# Mutating a minibinder against an AhpC/TSA family protein

The target was an AhpC/TSA family protein from Mucilaginibacter.

Target sequence: MNKLIITLLCVSCFGTAGAQSQKQHSLTGSPCPDFRFNEVKYFRKDNVSPADFKGQWLILDFWNKHCGNCIEKMPATDSLQHRFAGKVQVLLVGYTGSMYTHRPDKSIREFYSGIRERMHVNLPIAYDSVMFDKLSIGPCPYIVVVDPKGVVRAVTTGIKANDMADFLAGRQPVLEKATNRKGR

Starting binder sequence: MKLDKDIDEDDAVVYYKEKLRYYLARRAEETGESDDISKATFEDFKKMFRYYAGSLFTEEFARRLYERIVLQ

Backbone model:
């Protein structure tokens, strides 16, 4: 009888655990990544860190201008933010580098400004490349869901309003895990 | 809305070549089919493109990328 195994699964909790471990991104359960965004637009502050979001849920939505799926989802993400205003804050994180040249790419700022007009979205954005490098973000969407205590609850390719409602109710929704760039 | 003209095609070639590699690798794991990019058909590319790019790009744009990524 493996009472010790059952106890360890309950303590680690998580060994329940074989299924939960297989579904979790390695950042899940960790403190929010220690970001310092110095170029924030369409927000009450132009400079933010994790401390600015304590007490509410934070959705960090990492994207780049080639990610058609990221862009196509922005209206639904905007609707999610409106539905849960006061409890949930979305922050887009737009990649300021170029995969082709490996140099800064300033065009994302005007690109996103155009997206706001054309798609009628009103999401705040941080323009950044540092956190993309630090987290080894390659494939997008790459969405980090952070709870009000600053703990990562998911790293996913998509979050819908019903998923966010589950989090607010104290449940853990089933979400597709985001992929980090492999070593190169 | 279509984004064909808003995207630098050279950058898109680099981006979607990487996405095609991810797609073919996952398919190889699931089915045992080849993960060789040079053997990908335009139908393979379109399935990958629909998954990563959604509906904001035209099929003509996808074809141009396929030609540069696979056929060269």
């Amino acid at each position: 009888m493996n009472k010790l195994i059952i106890t360890l699964l309950c303590v680690s909790c998580f060994g329940t655990a074989g299924a939960q471990s297989q579904k979790q991104h390695s950042l899940t359960g960790s403190p929010c990544p220690d970001f310092r965004f110095n170029e924030v637009k369409y927000f009450r502050k132009d400079n933010v860190s994790p401390a600015d979001f304590k007490g509410q849920w934070l959705i960090l939505d990492f994207w780049n201008k080639h990610c058609g799926n990221c862009i196509e989802k922005m209206p639904a993400t905007d609707s999610l933010q409106h539905r849960f205003a006061g409890k949930v804050q979305v922050l887009l994180v737009g990649y300021t580098g170029s995969m082709y040249t490996h140099r800064p790419d300033k065009s994302i700022r005007e690109f996103y400004s155009g997206i706001r007009e054309r798609m009628h979205v009103n999401l705040p954005i941080a323009y950044d490349s540092v956190m993309f490098d630090k987290l080894s973000i390659g494939p997008c969407p790459y969405i980090v869901v952070v709870d009000p205590k600053g703990v990562v609850r998911a790293v996913t390719t998509g979050i819908k309003a019903n998923d966010m409602a589950d989090f607010l109710a104290g449940r853990q929704p089933v979400l597709e895990k985001a992929t980090n760039r492999k070593g190169r | 809305m279509k984004l064909d003209k808003d995207i630098d095609e050279d950058d898109a070639v680099v981006y979607y070549k990487e996405k095609l590699r991810y797609y073919l690798a996952r398919r190889a794991e699931e089915t045992g089919e080849s993960d060789d990019i040079s053997k990908a058909t335009f139908e393979d590319f379109k399935k990958m493109f629909r998954y990563y790019a959604g509906s904001l790009f035209t099929e003509e744009f996808a074809r141009r990328l396929y030609e540069r990524i696979v056929l060269q």

All structures and mutational effects described here were predicted by computation, and none was measured experimentally.

## The first helix and the N-terminal loop

In trial 1, introducing D11K/E18D was predicted to weaken binding greatly. In the parent sequence, Asp11 lay against target His66 and hydrogen-bonded to Ser98, while binder Glu18 formed a salt bridge with target Arg181. The variant could not be placed reliably, leaving open whether the charge reversal or the shortened acid mattered more.

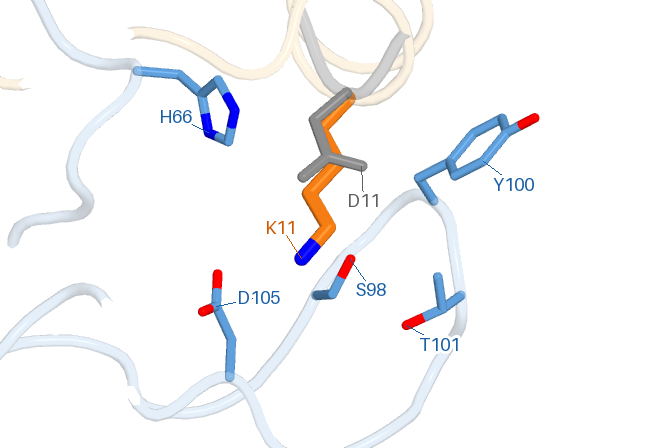
D11K overlaid on the parent pose near target His66, Ser98 and Asp105, with the old side chain gray, the new one orange and target residues blue. The close-ups each come from a single predicted structure, whose polar contacts are dashed; the text follows the consensus of the predictions, so the two can differ.

Trial 2 modified the binder through D11E/Y22F/R26K, and its predicted affinity rose. One methylene longer than aspartate, Glu11 gave up target Ser98 but formed a salt bridge with Lys65, hydrogen-bonded to His66 and packed against Tyr100. Binder Phe22 met target Pro139, a suitable partner for a nonpolar ring, while Lys26 made no lasting contact. The mutations could not be credited separately, and all three entered the parent sequence.

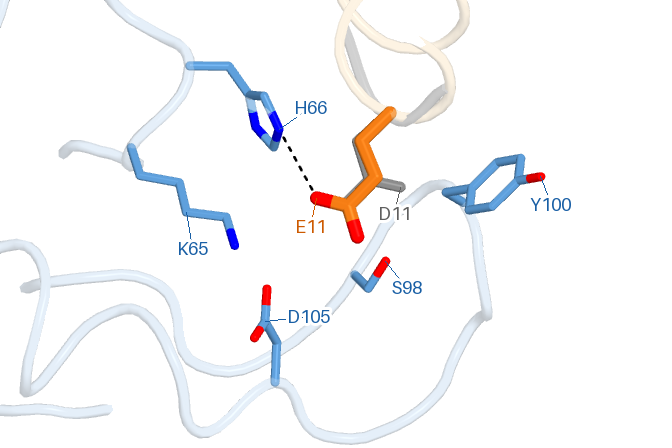
D11E with target Lys65, His66, Ser98, Tyr100 and Asp105.

The D6E/F49L variant of trial 3 was severely impaired in predicted binding. Binder Asp6 had formed a salt bridge with target Arg118, which Glu6 only grazed. Position 49, in the second helix, had no stable target contact with either side chain. Leucine might have disturbed the binder's own packing, but the two effects were not separated. The parent was kept.

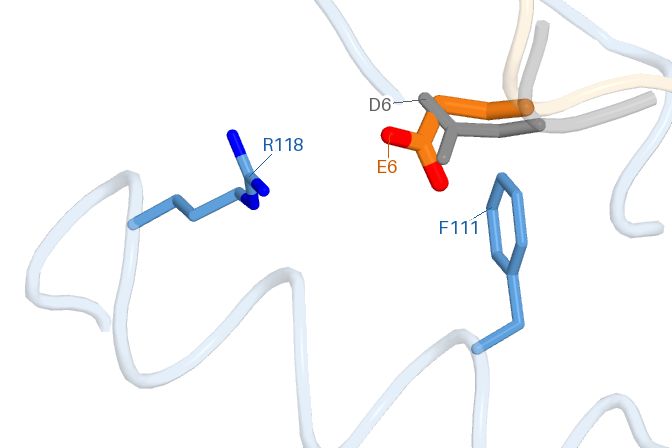
D6E beside target Phe111 and Arg118.

## Contacts around target residues 65 to 72

With F22Q/Y52R/L56W in trial 4, binding was expected to weaken sharply. Binder Gln22 added a hydrogen bond to the backbone of target Thr179, Arg52 exchanged a backbone bond to target Asn69 for a salt bridge with Glu72, and the bulky Trp56 reached target Met119. However, the binder shifted, and its N-terminal loop lost contacts with target Ile71, Arg118 and Lys65. The local gains apparently did not repay those losses.

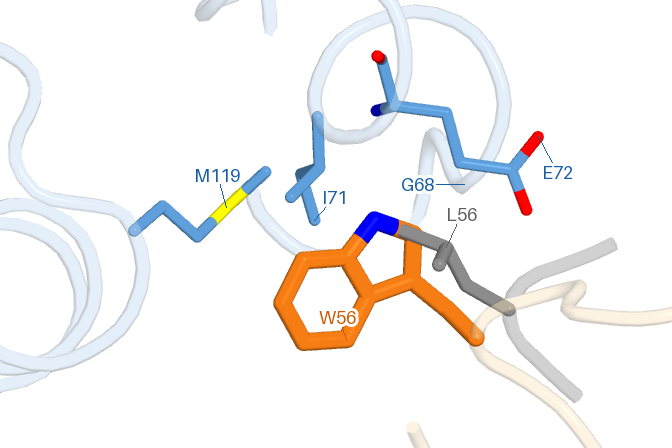
L56W among target Gly68, Ile71, Glu72 and Met119.

Trial 5 introduced A12R alone, and computed affinity fell steeply. Ala12, in the first helix, had only brushed target His66, whereas arginine packed and hydrogen-bonded there. The binder moved, gaining bonds to the backbone of target Cys140 but losing its N-terminal contacts with target Met119, Ile71 and Arg118. The long side chain probably could not fit without displacing the helix.

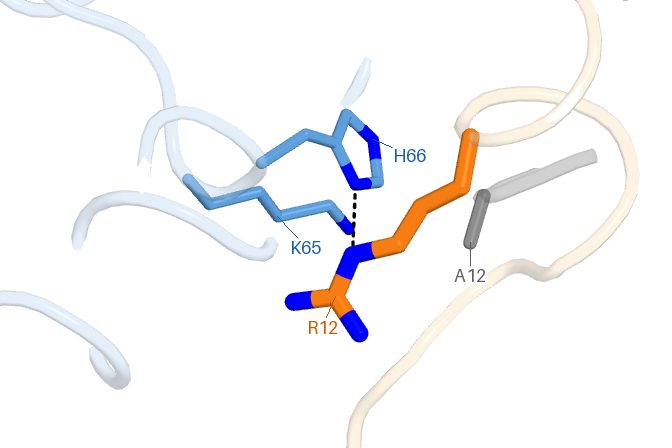
A12R next to target Lys65 and His66.

Predicted binding was also badly impaired by F57K in trial 6. Phe57, in the loop after the second helix, scarcely met target His66 and Gly68. Lysine hydrogen-bonded to the His66 backbone, and binder Tyr15 lost contact with target Cys67. These small changes did not explain so large a loss; the phenyl ring may have supported the binder's fold.

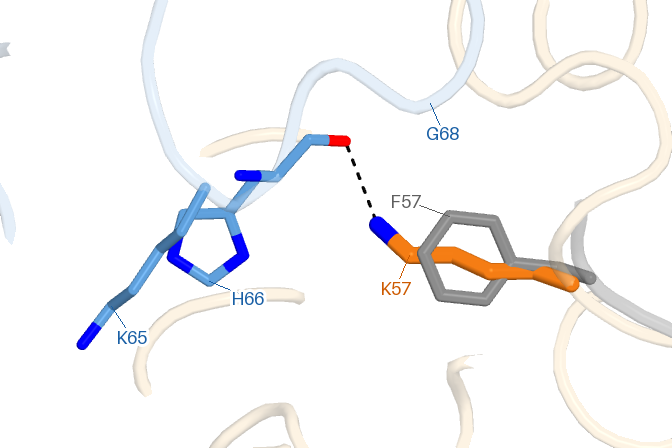
F57K near target Lys65, His66 and Gly68.

When E18N/Y52K/L56Q was introduced in trial 7, modelled binding weakened drastically, and no dependable complex emerged. The mutations removed the charge that paired with target Arg181, the aromatic ring at binder position 52, and the leucine resting on target Ile71 and Glu72. Polar glutamine was plausibly a poor partner for isoleucine, though its effect was not isolated.

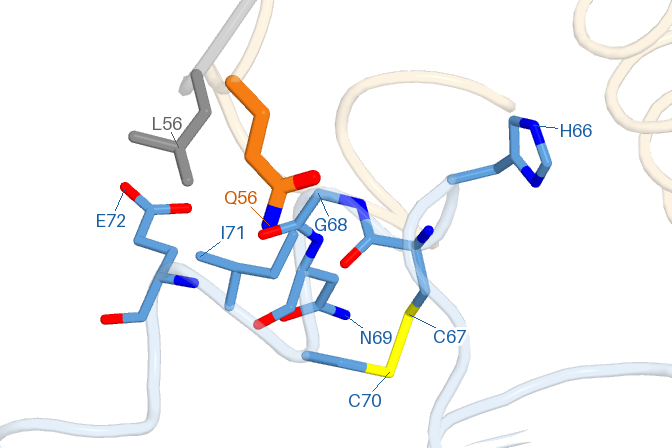
L56Q superimposed on the parent pose beside target Gly68, Asn69, Ile71 and Glu72.

Trial 8 changed the binder through E11F/Y52W, and predicted affinity dropped far below the parent's. Phenylalanine could reproduce neither Glu11's salt bridge to target Lys65 nor its hydrogen bond to His66, and tryptophan added bulk near target Asn69. With no trustworthy pose, neither could be singled out.

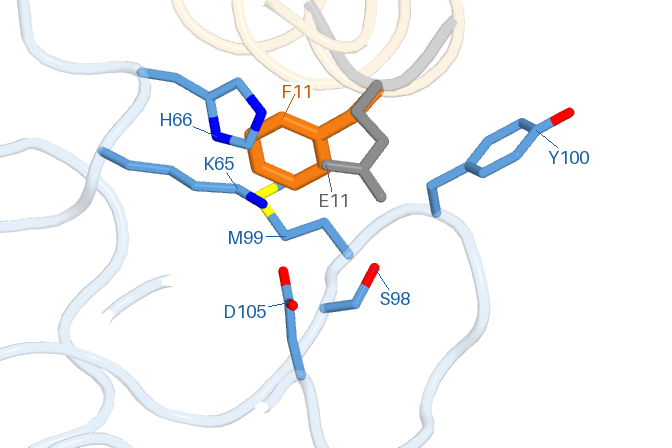
E11F overlaid on the parent pose near target Lys65, His66 and Tyr100.

The I7D variant of trial 9 was impaired in computed binding. Ile7, in the N-terminal loop, had packed against target Lys65, His66 and Phe111, whereas aspartate merely skimmed Tyr100. The binder shifted, gaining a salt bridge from Asp8 to target Lys65 but losing the contacts of its Met1 and Leu3. This suggested that a hydrophobic side chain at position 7 anchored the loop.

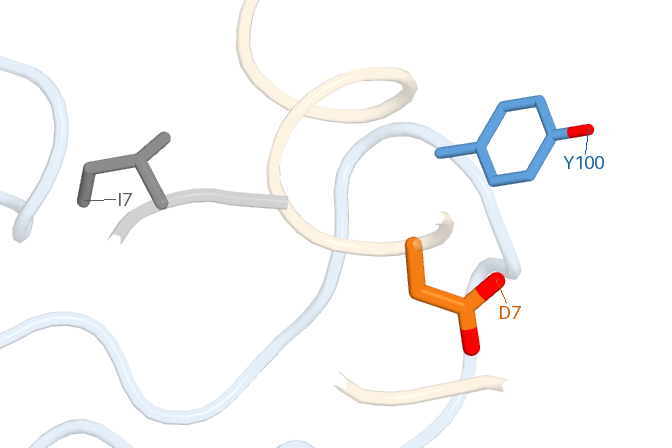
I7D and target Tyr100, with the parent binder laid onto the variant's pose.

Introducing Y15F/Y16A/S55A in trial 10 was predicted to weaken binding severely, and the resulting placement was uncertain. Binder Tyr15 had packed against target Asn64, His66 and Cys67, Tyr16 had hydrogen-bonded to the His66 backbone, and Ser55 to target Glu72. Three hydroxyl groups and one ring disappeared together, so their individual importance remained unknown.

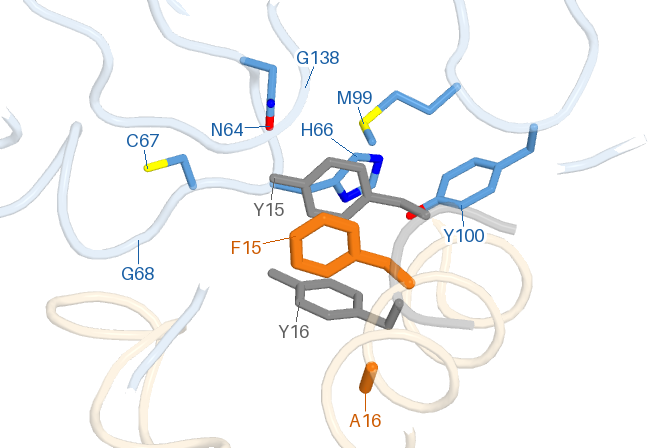
Y15F and Y16A around target Asn64, His66, Cys67 and Gly68.

Trial 11 modified the binder through Y52F/S55H, and its predicted affinity held steady. Phe52 retained the backbone hydrogen bond to target Asn69, which needed no tyrosine hydroxyl. Binder His55 preserved both of serine's hydrogen bonds to target Glu72 and also packed against it. Retaining these interactions probably made the pair tolerable, but the parent sequence was not replaced.

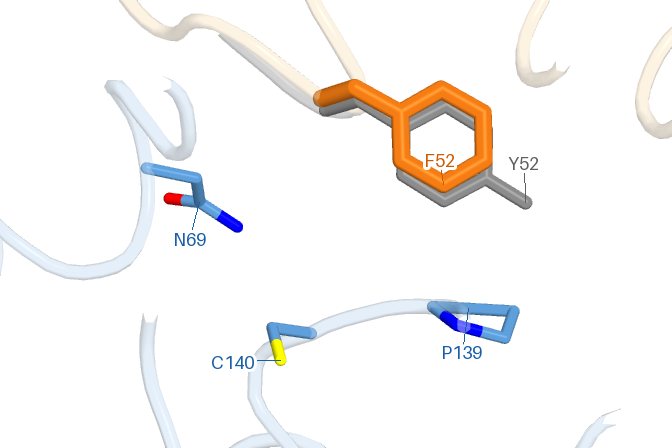
Y52F with target Asn69, Pro139 and Cys140.

## The surfaces around target Tyr100 and Pro139

In predicted binding, the D10F/E11L variant of trial 12 was heavily impaired and had no credible pose. Binder Asp10 and Glu11 had both rested against target Tyr100. Nonpolar replacements might seem suited to that ring, but leucine could not maintain Glu11's polar bonds to target Lys65 and His66, one possible reason for the loss.

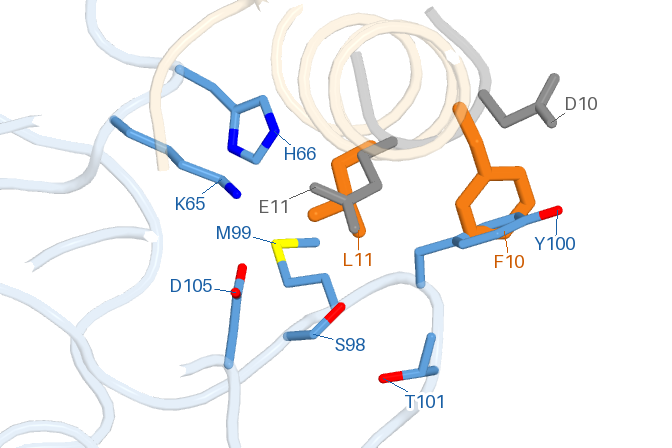
D10F and E11L superimposed on the parent pose near target Lys65, His66 and Tyr100.

With E18M/K19R/Y52W in trial 13, binding was expected to weaken greatly, and again the binder could not be positioned with confidence. Met18 lacked the charge for target Arg181, Arg19 replaced a lysine lying against target Pro139, and Trp52 enlarged the ring near target Asn69. Both variants containing Trp52 had fared poorly, though each carried other mutations.

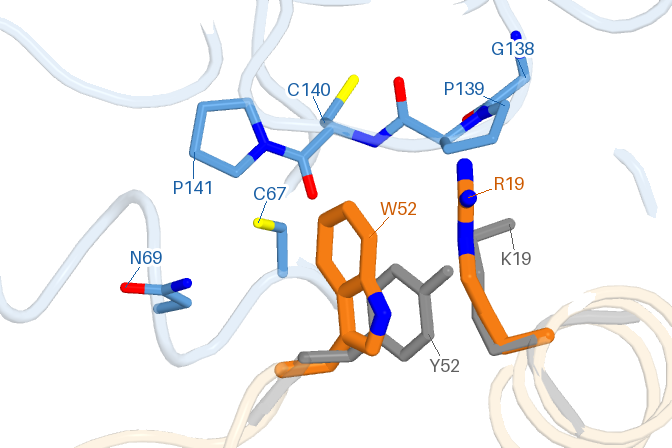
K19R and Y52W overlaid on the parent pose by target Asn69, Pro139 and Cys140.

Trial 14 introduced E11Y/Y52K, and computed affinity fell. Tyr11 packed against target His66 and Thr101 but lacked glutamate's salt bridge and hydrogen bond, while Lys52 lost the backbone bond to target Asn69. Binder Asp10 and Val14 also lost contact with target Tyr100 and Met99, respectively. The aromatic packing apparently could not compensate.

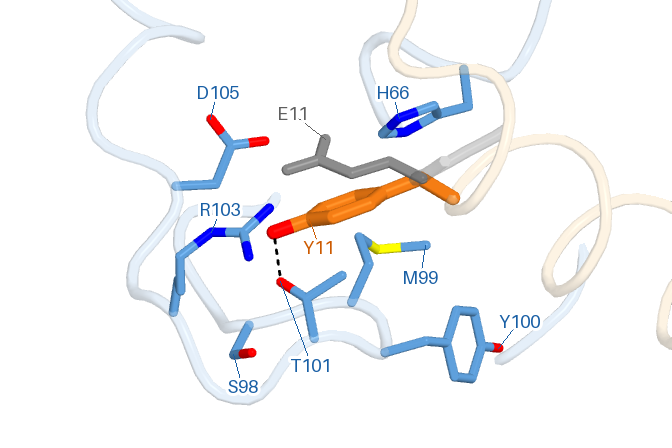
E11Y among target His66, Tyr100, Thr101 and Asp105.

The V14A variant of trial 15 was impaired in predicted binding. Valine's branched side chain had extended from the first helix to target Met99 and Tyr100, and alanine held neither contact. As the only mutation, it pointed to the value of filling this hydrophobic patch.

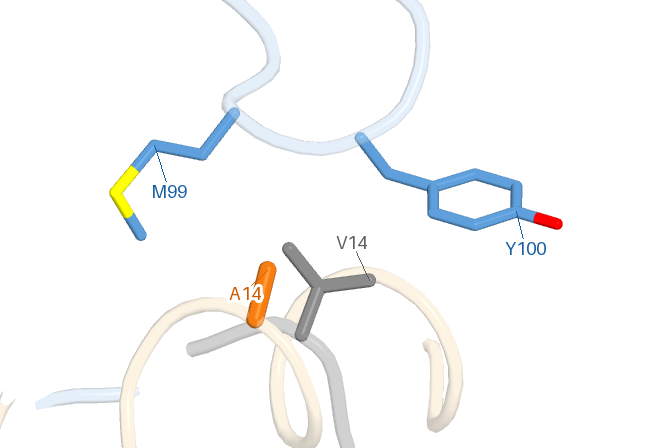
V14A facing target Met99 and Tyr100.

Introducing D6E/E11L in trial 16 was predicted to weaken binding markedly and left no reliable pose. Glu6 kept the charge that had paired with target Arg118, whereas Leu11 removed the one paired with target Lys65. Every variant lacking an acid at position 11 had ranked below its parent, although none changed that position alone.

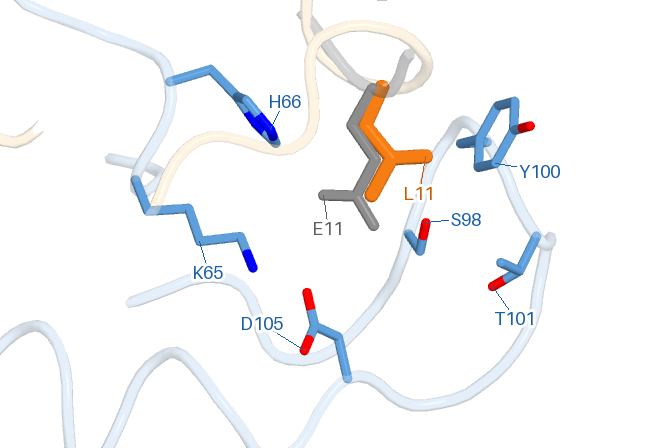
E11L superimposed on the parent pose near target Lys65, His66 and Tyr100.

Trial 17 modified the binder through K19M/T31N, and predicted affinity rose. Met19 packed against target Pro139 as lysine had, but without bringing a charge to that nonpolar ring. Binder Tyr52 gained contact with Pro139, Phe22 with target Gly138, and Lys26 with target Glu176, although Ser55 and Leu56 loosened around target Glu72. Position 31 made no lasting target contact, making Met19 the likelier, though unproven, contributor. Both mutations were carried forward.

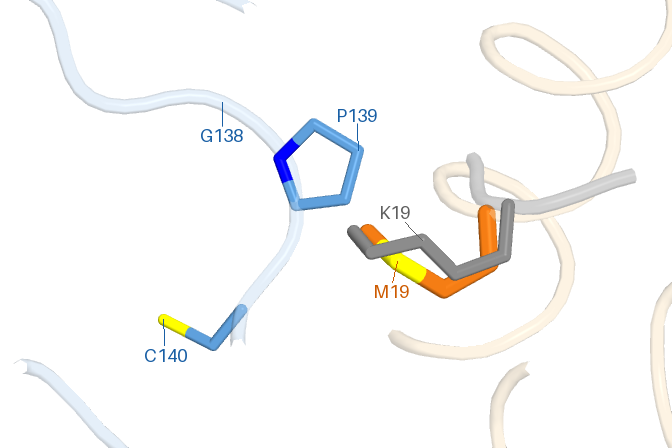
K19M against target Gly138, Pro139 and Cys140.

## The loop beside target Arg118

The D6E variant of trial 18 was improved in predicted binding and became the parent sequence. Glu6 kept the salt bridge to target Arg118 while giving up aspartate's contact with Phe111. Elsewhere, binder Tyr15 gained a hydrogen bond to target Asn64, Ala53 to the Asn69 backbone, and Ser55 to Glu72. The longer acid may have let the binder settle differently. Its poor showing in trials 3 and 16 therefore probably reflected the accompanying mutations or the earlier parent.

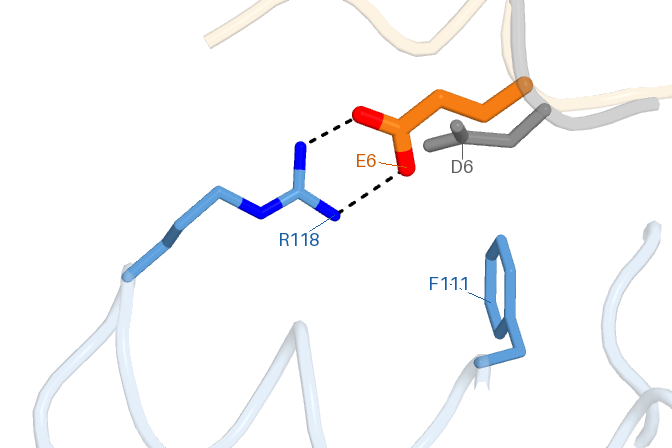
D6E with target Phe111 and Arg118.

## What the target favors

The best design carried D6E/D11E/K19M/Y22F/R26K/T31N. Its interface was modelled confidently, and its predicted binding far exceeded that of the starting binder.

Final binder sequence: MKLDKEIDEDEAVVYYKEMLRFYLAKRAEENGESDDISKATFEDFKKMFRYYAGSLFTEEFARRLYERIVLQ

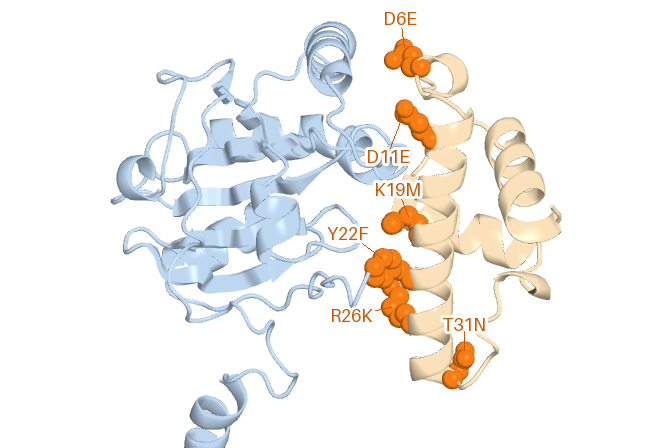
The final complex, with the target pale blue, the binder pale orange and side chains that differ from the start as orange spheres.

The predictions favored glutamate at binder position 6 for target Arg118, and at position 11 for target Lys65 and His66, despite the like charge of nearby Asp105. They favored hydrophobic side chains at position 7 against target His66 and Phe111, and at position 14 against target Met99 and Tyr100. Nonpolar Met19 and Phe22 suited target Pro139, although both arrived with other mutations.

Binder Tyr15 and Tyr16 hydrogen-bonded to target Asn64 and the His66 backbone. Tyrosine or phenylalanine at position 52 preserved the backbone bond to target Asn69, serine or histidine at 55 supplied a donor for target Glu72, and binder Leu3 and Leu56 covered target Ile71.

The predictions disfavored arginine in place of the small Ala12, charged replacements for Ile7 or Phe57, and trimming Val14. Less conclusively, they disfavored removing the acid at position 11 or placing basic residues or tryptophan at 52. Above all, they argued against gaining a local contact at the cost of dislodging the binder's N-terminal loop.